Client: A phenylalanine, the target's next-to-last residue, sits against my minibinder. The target is a rubredoxin-like domain-containing protein from Methanobrevibacter.

Target sequence: MSKYSLFLCDNCDFQYEHVDRVFYFNEDLTEINEEALMIMTSRAKTASLISGFILVWYCPHCKEFVTEYDLTDNKSDLSINEVEQLIRKVSKHENIIFFLEIVGEDGIHQGPYNAYRKCGKCGNVVDSIWNFDKCPACNKGKLHLVDKFIFD

Starting binder: GVEIEVELFPEDEEIVLVLITVKDLDTGEEESFFKRVSKETAEEIVKKLNVSSENLELVKKFTRGNYLAVLFRNKETGEYFVLMKKLN

Predicted structure:
């Protein structure tokens, strides 16, 4: 079962529900599927030639979410650049960035060591929406992680 | 001020009925929340909601869809929690 995290503004009625997500292509590489990360990996994802993780960031400058495709499982003949172009062609998202972690021969990660992700449109630093000082809807409150208890 | 009271009513070896009463100390108004859960879940609820009135802040009460929601802050820990129930 995926874990959902609920964030609520302490001033207005804005809310954000976060869930880790995955993507995978169909066999023909013509359609992309995106779903919540399950406790058990789906058979469709495992069988896919191109799959990985989706991370969601927020750009306060553009006032929109940024979708990051983490390209960890490429079993196809396509290069990373070709995979990126394929995703841009079929993705429903408009602000897209890509990540590939590169591990060096000594076991140390040699990919981007920059702790900051950048917006795919404006290049400004992005982060999780709840890490910014102010709620994006009201610009007055702040988002807080909330423990949710649902009753009958 | 507000007060939360948690009552547990064991129903069998695995199931506990949890009853939450939220009382507005200024008006005397009360709101009840209930659910049948496992013992482990009931213990988690008691642990999270065992907040003295002096450390309990009612942040807001609102409706979302067909649910009533009451958002609280535990002033001692800084943690937030919401109690929700279906209105019908």
């Amino acid at each position: 079962m995926s874990k959902y995290s609920l964030f609520l503004c302490d001033n207005c009625d804005f809310q954000y529900e976060h869930v880790d997500r995955v993507f995978y292509f169909n066999e023909d590489l013509t359609e992309i599927n995106e779903e919540a990360l399950m406790i058990m990996t789906s058979r469709a994802k495992t069988a896919s030639l191109i799959s990985g993780f989706i991370l969601v960031w927020y750009c306060p400058h553009c006032k929109e979410f940024v979708t990051e495709y983490d390209l960890t499982d490429n079993k196809s003949d396509l290069s990373i650049n070709e995979v990126e172009q394929l995703i841009r062609k079929v993705s429903k998202h408009e602000n897209i960035i890509f990540f590939l972690e590169i591990v060096g021969e000594d076991g140390i990660h040699q990919g981007p060591y920059n702790a900051y992700r950048k917006c795919g449109k404006c290049g400004n630093v992005v982060d999780s929406i709840w890490n910014f000082d102010k709620c994006p809807a009201c610009n007055k409150g702040k988002l807080h992680l909330v423990d949710k208890f649902i009753f009958d | 001020g507000v007060e939360i009271e948690v009552e547990l009513f064991p129903e069998d070896e695995e199931i506990v009925l949890v009853l939450i009463t939220v009382k507005d100390l200024d008006t005397g108004e009360e709101e009840s929340f209930f659910k049948r859960v496992s013992k482990e879940t009931a213990e988690e609820i008691v642990k999270k909601l065992n907040v003295s009135s002096e450390n309990l802040e009612l942040v807001k009460k609102f409706t979302r869809g067909n649910y009533l929601a009451v958002l609280f802050r535990n002033k001692e820990t800084g943690e937030y929690f919401v109690l929700m129930k279906k209105l019908n």

Consultant: That is target Phe151, on a strand that pairs with the binder's sixth strand. All structures and outcomes here are computed, with no binding measured.

Client: Binder Arg64 hydrogen-bonds to target Gln15, while Tyr80 and Phe81 line the target's stretch from His144 to Phe149. Does Arg64Trp + Tyr80Phe + Phe81Ala make a better binder?

Consultant: No, a far poorer one in the prediction, with no reliable pose. Losing the Phe81 ring may leave target Phe149 less covered.

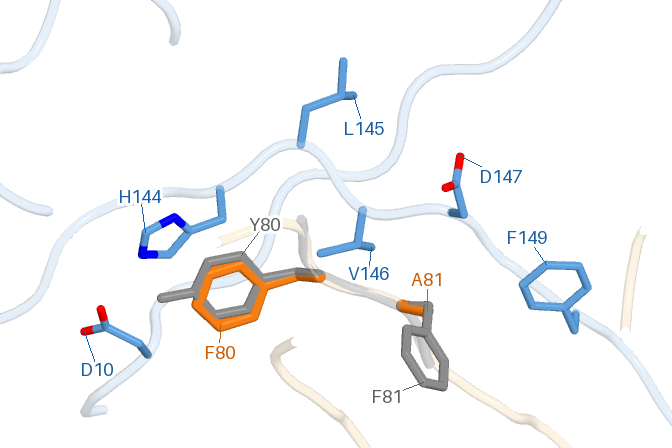
Tyr80Phe and Phe81Ala near target His144, Val146 and Phe149, with old side chains gray, new ones orange and target residues blue. Throughout, dashed lines are the polar contacts of just the one model drawn; the text follows the consensus of the predictions, so the two can differ.

Client: Which way does binding move with Phe33Tyr + Lys48Asp + Arg64Ile + Tyr80Leu? Binder Phe33 touches target Phe151, and Lys48 forms a salt bridge with target Asp147.

Consultant: Sharply downward, as modelled, and no clear complex emerges. Binder Asp48 could repel target Asp147.

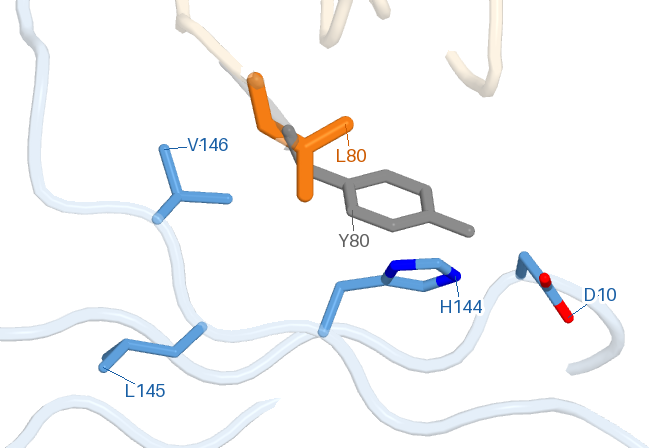
Tyr80Leu near target His144 and Val146.

Client: With Phe34Met + Leu49Ala + Lys60Arg, is the complex more or less stable? Binder Phe34 pairs with target Asp152, Leu49 touches target Phe149, and Lys60 hydrogen-bonds to the backbone of target Cys9 and Cys12.

Consultant: Less stable, by prediction. Binder Met34 keeps the backbone pairing, but Ala49 loses contact, and Arg60 lies along the target loop without the Cys9 bond. Either loss could contribute.

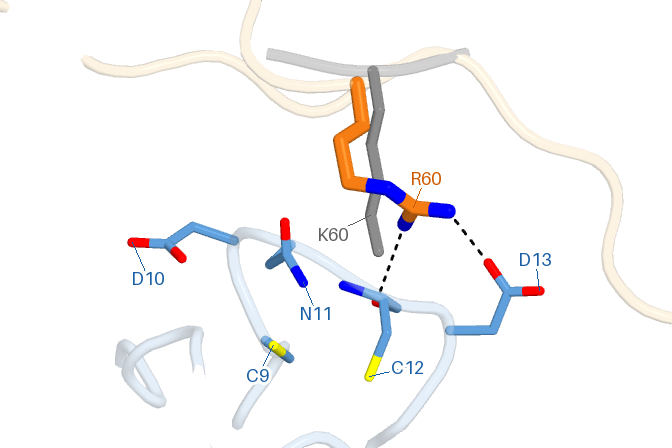
Lys60Arg beside the target loop from Cys9 to Asp13.

Client: How does Ile20Leu + Arg64Thr + Met84Phe affect binding strength? Binder Ile20 touches target Phe151, and Met84, on the pairing strand, touches target Lys148.

Consultant: Predicted strength increases, and this becomes the parent sequence. Binder Leu20 and Thr64 still meet target Phe151 and Gln15, while Phe84 additionally reaches target Leu6 and Ile150. That wider hydrophobic cover may help, though no substitution is isolated.

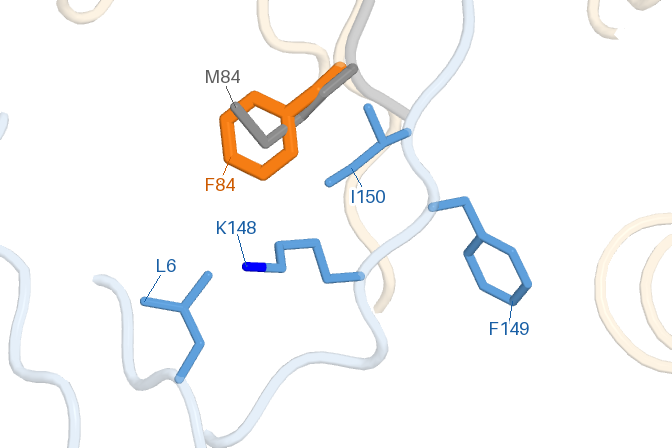
Met84Phe with target Leu6, Lys148 and Ile150.

Client: Would I regret ordering Phe34Leu + Phe62Asp + Glu79Val? Binder Phe34 rests on target Asp152, Phe62 grazes target Leu8, and Glu79 is near the like-charged target Asp147.

Consultant: Probably; predicted binding is much worse, with no dependable pose. Binder Asp62 may put a charge beside greasy and acidic target residues.

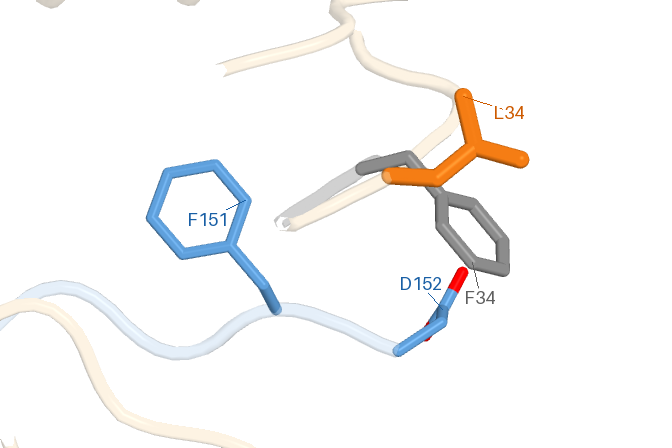
Phe34Leu overlaid on the parent's pose, near target Phe151 and Asp152.

Client: Does Val2Lys + Lys35Ile + Lys48Glu + Leu83Val beat the parent? Binder Val2 has no lasting contact, Lys35 bonds to target Ile150's backbone, and Lys48 and Leu83 touch target Phe149.

Consultant: No, it is predicted to be far poorer, and its placement is uncertain. Isoleucine cannot make that side-chain bond, and glutamate would turn the attraction to target Asp147 into repulsion.

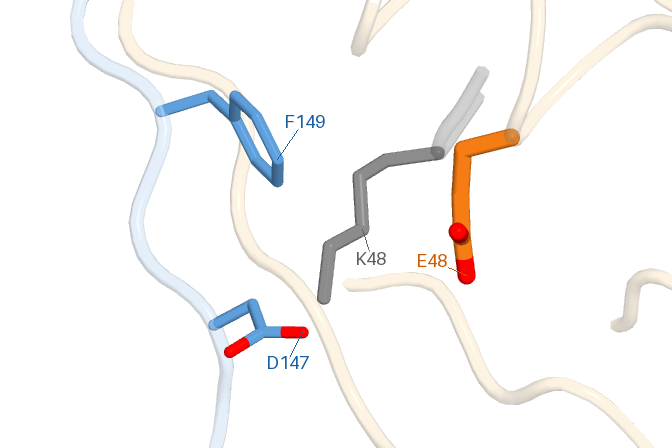
Lys48Glu overlaid on the parent's pose, near target Asp147 and Phe149.

Client: Where does Lys60Phe + Glu79Gln + Val82Trp take binding? Binder Val82 nestles among target Leu8, Val146 and Lys148.

Consultant: Steeply down in the model, without a credible pose. Tryptophan may be too bulky there, and binder Phe60 cannot hydrogen-bond to the cysteine loop through its side chain.

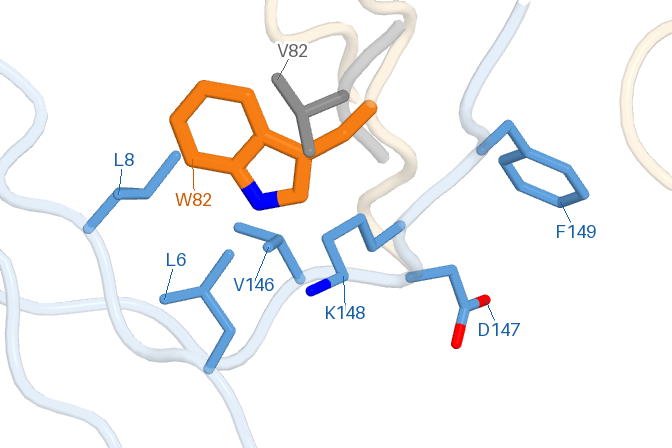
Val82Trp overlaid on the parent's pose, among target Leu8, Val146 and Lys148.

Client: How stable is the complex with Leu20Phe + Phe34Met + Lys35Phe + Leu71Gly? Binder Leu20 and Lys35 flank target Phe151, and Leu71 touches target Leu8.

Consultant: Much less stable, as computed, with no settled arrangement. The added rings might crowd target Phe151, while glycine removes packing and can weaken a strand.

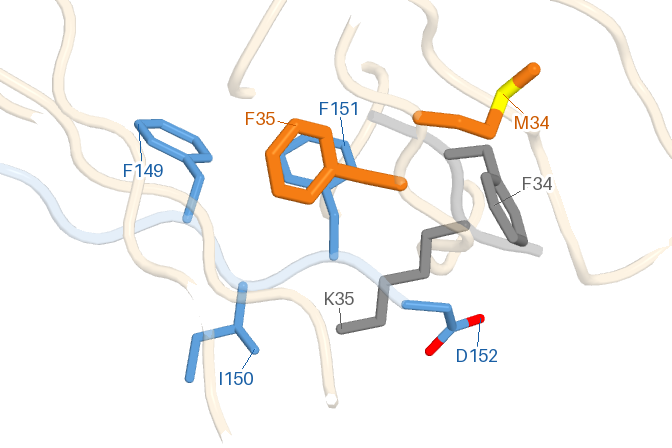
Lys35Phe and Phe34Met overlaid on the parent's pose, along target Phe149 to Asp152.

Client: What is the impact of Ile45Leu + Lys60Arg + Tyr80Trp? Binder Ile45, on the helix, touches target Phe149, and Tyr80 now hydrogen-bonds to target His144.

Consultant: Predicted binding strength decreases. Binder Leu45 keeps its contact, and Trp80 reaches target Asp10 but drops the His144 bond. Arg60 bonds to target Asn11 and Cys12, again missing Cys9, so arginine may fit this loop less well.

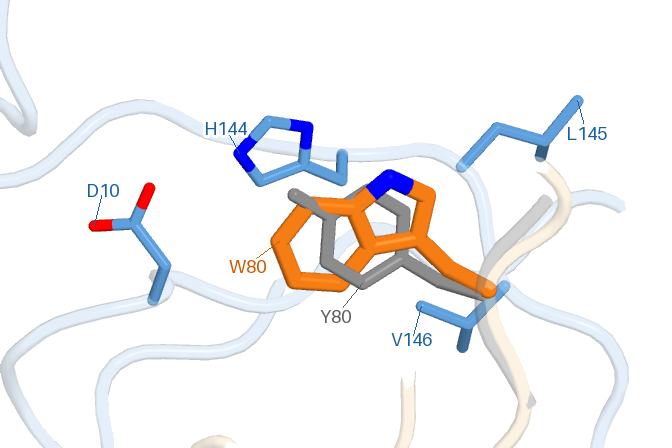
Tyr80Trp with target Asp10, His144 and Val146.

Client: Is Leu20Ile + Leu49Phe + Thr64Leu + Phe84Lys an order I'd regret? Binder Leu49 touches target Phe149, Thr64 bonds to target Gln15, and Phe84 covers target Leu6.

Consultant: Probably; modelled binding falls heavily and the pose is unresolved. Binder Leu64 lacks a side-chain hydrogen-bonding group, and Lys84 would bring positive charge beside target Lys148.

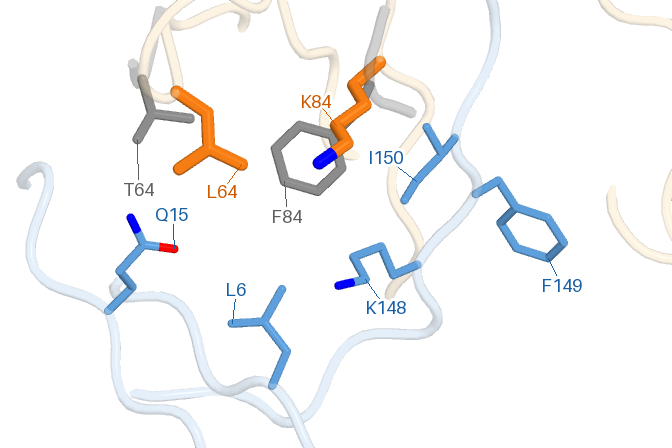
Phe84Lys and Thr64Leu overlaid on the parent's pose, near target Leu6, Gln15 and Lys148.

Client: Is Arg36Ala + Lys60Tyr + Phe84Met + Lys85Ala a better binder? Binder Arg36 brushes target Asp152, and Lys85 lies against target Phe151.

Consultant: No, far poorer by prediction, with no trustworthy pose. Methionine held position 84 in the starting complex, so the ring at 60 or the trimmed basic residues seem likelier causes.

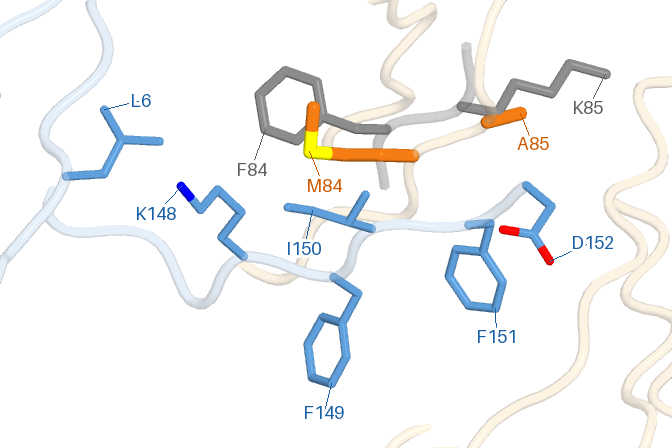
Phe84Met and Lys85Ala overlaid on the parent's pose, near target Leu6 and Phe151.

Client: Which direction for Phe62Met + Leu71Tyr + Tyr80Ser + Lys85Trp? Binder Phe62 and Leu71 border target Leu8, and Tyr80 covers target His144 and Val146.

Consultant: A long way down, the model suggests, with no convincing complex. Serine would uncover that patch, and the new rings may not fit.

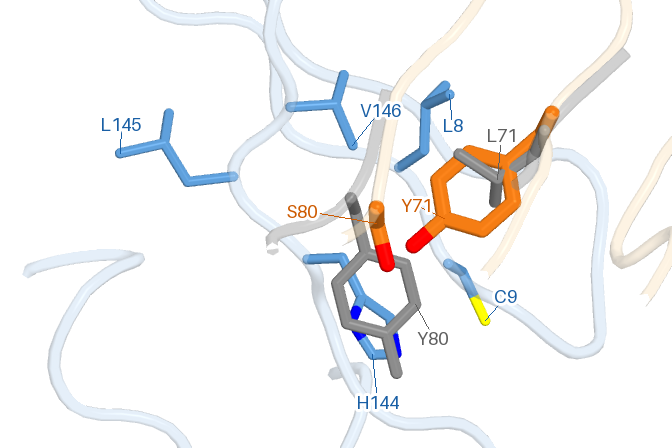
Tyr80Ser and Leu71Tyr near target Leu8, His144 and Val146.

Client: More or less stable with Ile45Val + Leu49Phe + Lys60Asn + Glu79Arg? Binder Ile45 and Leu49 touch target Phe149, Lys60 holds the cysteine loop, and Glu79 faces target Asp147.

Consultant: More stable, as predicted, so this is the new parent sequence. Binder Arg79 replaces like-charge repulsion with a salt bridge. Asn60 keeps the bonds to target Cys9 and Cys12 and also touches Asp10 and Asn11, while binder Phe62 settles against target Leu8 and Asp13. Binder Phe49 meets target Phe149, though Val45 loses contact and Tyr80 loses its His144 bond. The charge reversal and loop fit plausibly help, but credit cannot be divided; Leu49Phe also appeared in a much poorer variant.

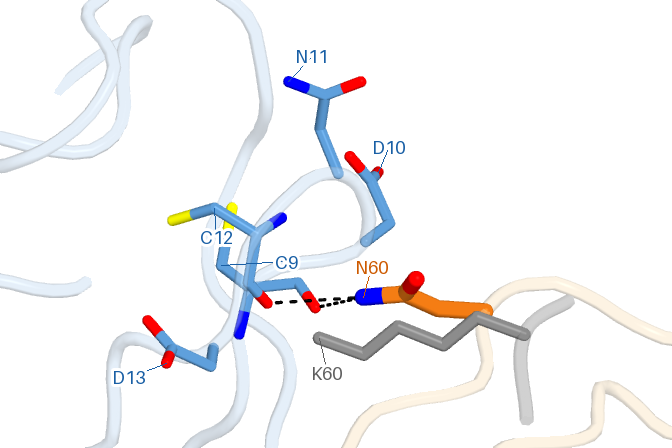
Lys60Asn beside target Cys9, Asp10, Asn11 and Cys12.

Client: What does Phe34Tyr + Asn60Ala + Arg79His + Phe81Met do to binding strength? Binder Asn60 holds the loop, while Arg79 and Phe81 meet target Asp147.

Consultant: Computed strength decreases greatly, leaving no firm pose. Alanine cannot supply asparagine's side-chain bonds, and mostly neutral histidine would probably give up the salt bridge.

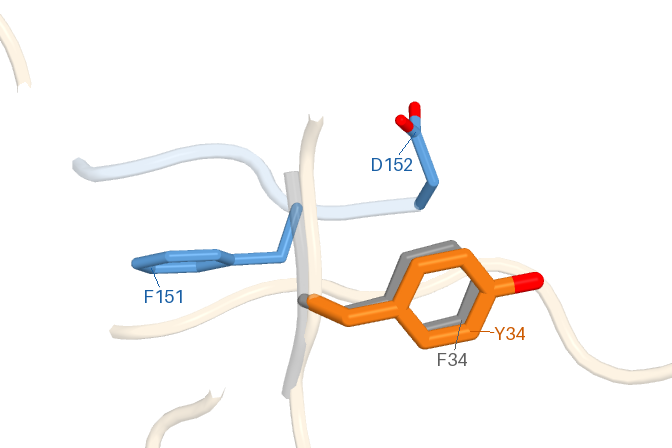
Phe34Tyr overlaid on the parent's pose, near target Phe151 and Asp152.

Client: Would I regret Asn60Leu + Tyr80Leu + Phe81Glu? Binder Tyr80 covers target Val146, and Phe81 touches target Asp147 and Phe149.

Consultant: Probably; binding is expected to be far worse, and the pose is doubtful. Binder Glu81 would set acid against acid, while Leu60 matches asparagine's size without its polarity.

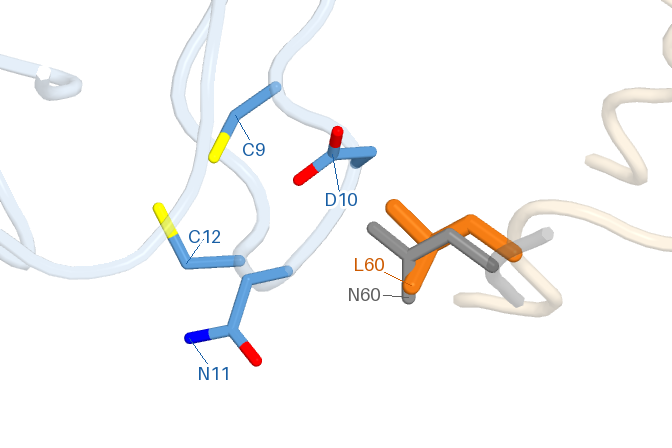
Asn60Leu overlaid on the parent's pose, beside target Cys9 to Cys12.

Client: Does Lys35Leu + Asn60Arg + Tyr80Ser improve on the parent? Binder Lys35 and Asn60 both bond to target backbone, and Tyr80 touches target His144.

Consultant: No, the prediction is much poorer, with no reliable placement. Earlier binders with Arg60 still docked, so the lost Lys35 bond and Tyr80 ring may add to the cost.

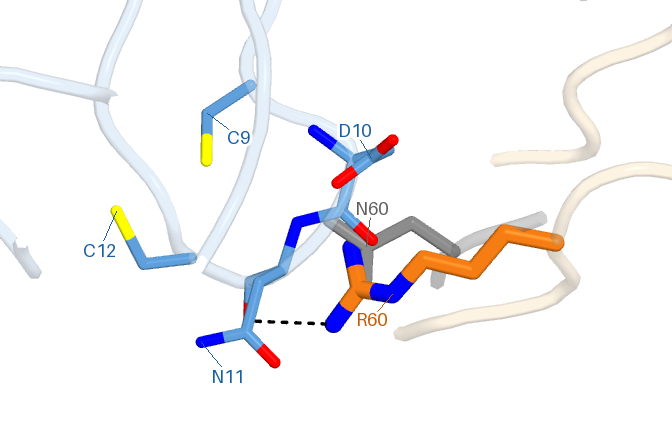
Asn60Arg beside target Cys9 to Cys12.

Client: Which way with Leu20Ile + Phe34Ser + Asn60Phe + Phe84Lys? Binder Phe34 rests on target Asp152, and Phe84 on target Leu6 and Lys148.

Consultant: Far downward in the prediction, with no defined pose. Binder Phe60 and Lys84 may be mismatched, offering a ring to a polar loop and a charge to a partly greasy patch.

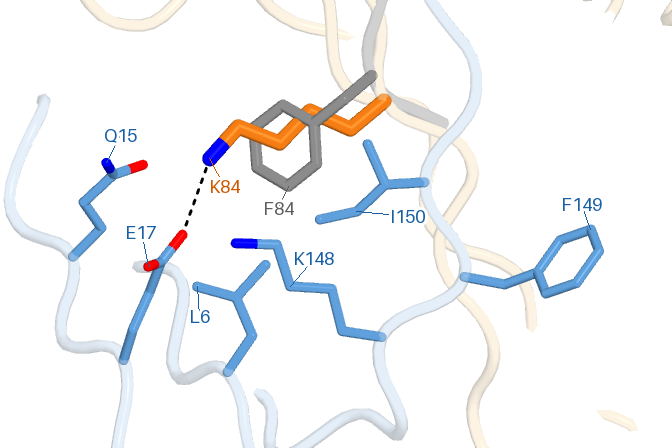
Phe84Lys near target Leu6 and Lys148.

Client: Which design is best overall?

Consultant: The one carrying Ile20Leu + Ile45Val + Leu49Phe + Lys60Asn + Arg64Thr + Glu79Arg + Met84Phe. It is predicted to bind far better than the start, with a confidently modelled interface.

Final binder: GVEIEVELFPEDEEIVLVLLTVKDLDTGEEESFFKRVSKETAEEVVKKFNVSSENLELVNKFTTGNYLAVLFRNKETGRYFVLFKKLN

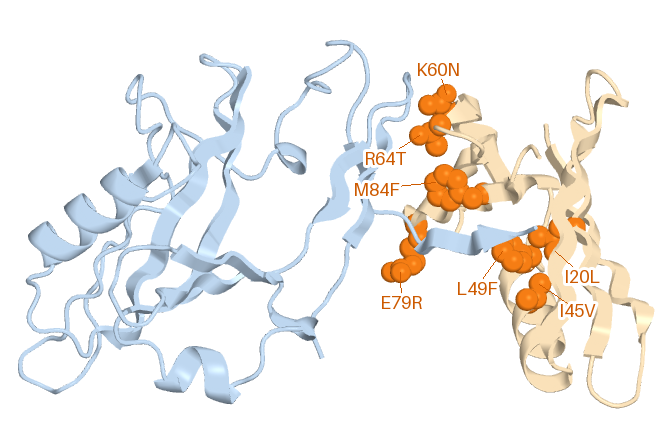
The final complex, with the target pale blue, the binder pale orange and side chains that differ from the start as orange spheres.

Client: What does this target want from a binder?

Consultant: The predictions favor backbone pairing from binder positions 80, 82 and 84 to target Asp147, Phe149 and Phe151, and from position 34 to target Asp152. Around that they favor hydrophobic cover: binder Phe49, Phe81 and Leu83 on target Phe149, Leu20 and Phe33 on target Phe151, Phe62, Leu71 and compact Val82 on target Leu8, Tyr80 on target Val146, and Phe84 on target Leu6.

At the polar edges they favor binder Asn60 for the cysteine loop, Lys35 for target Ile150's backbone, Thr64 for target Gln15, and Arg79 opposite target Asp147.

They disfavor acids near target Asp147, nonpolar residues or arginine at binder position 60, lysine at 84, bulk at 82 and small residues at 80. Since substitutions always came in groups, each of these preferences is an inference.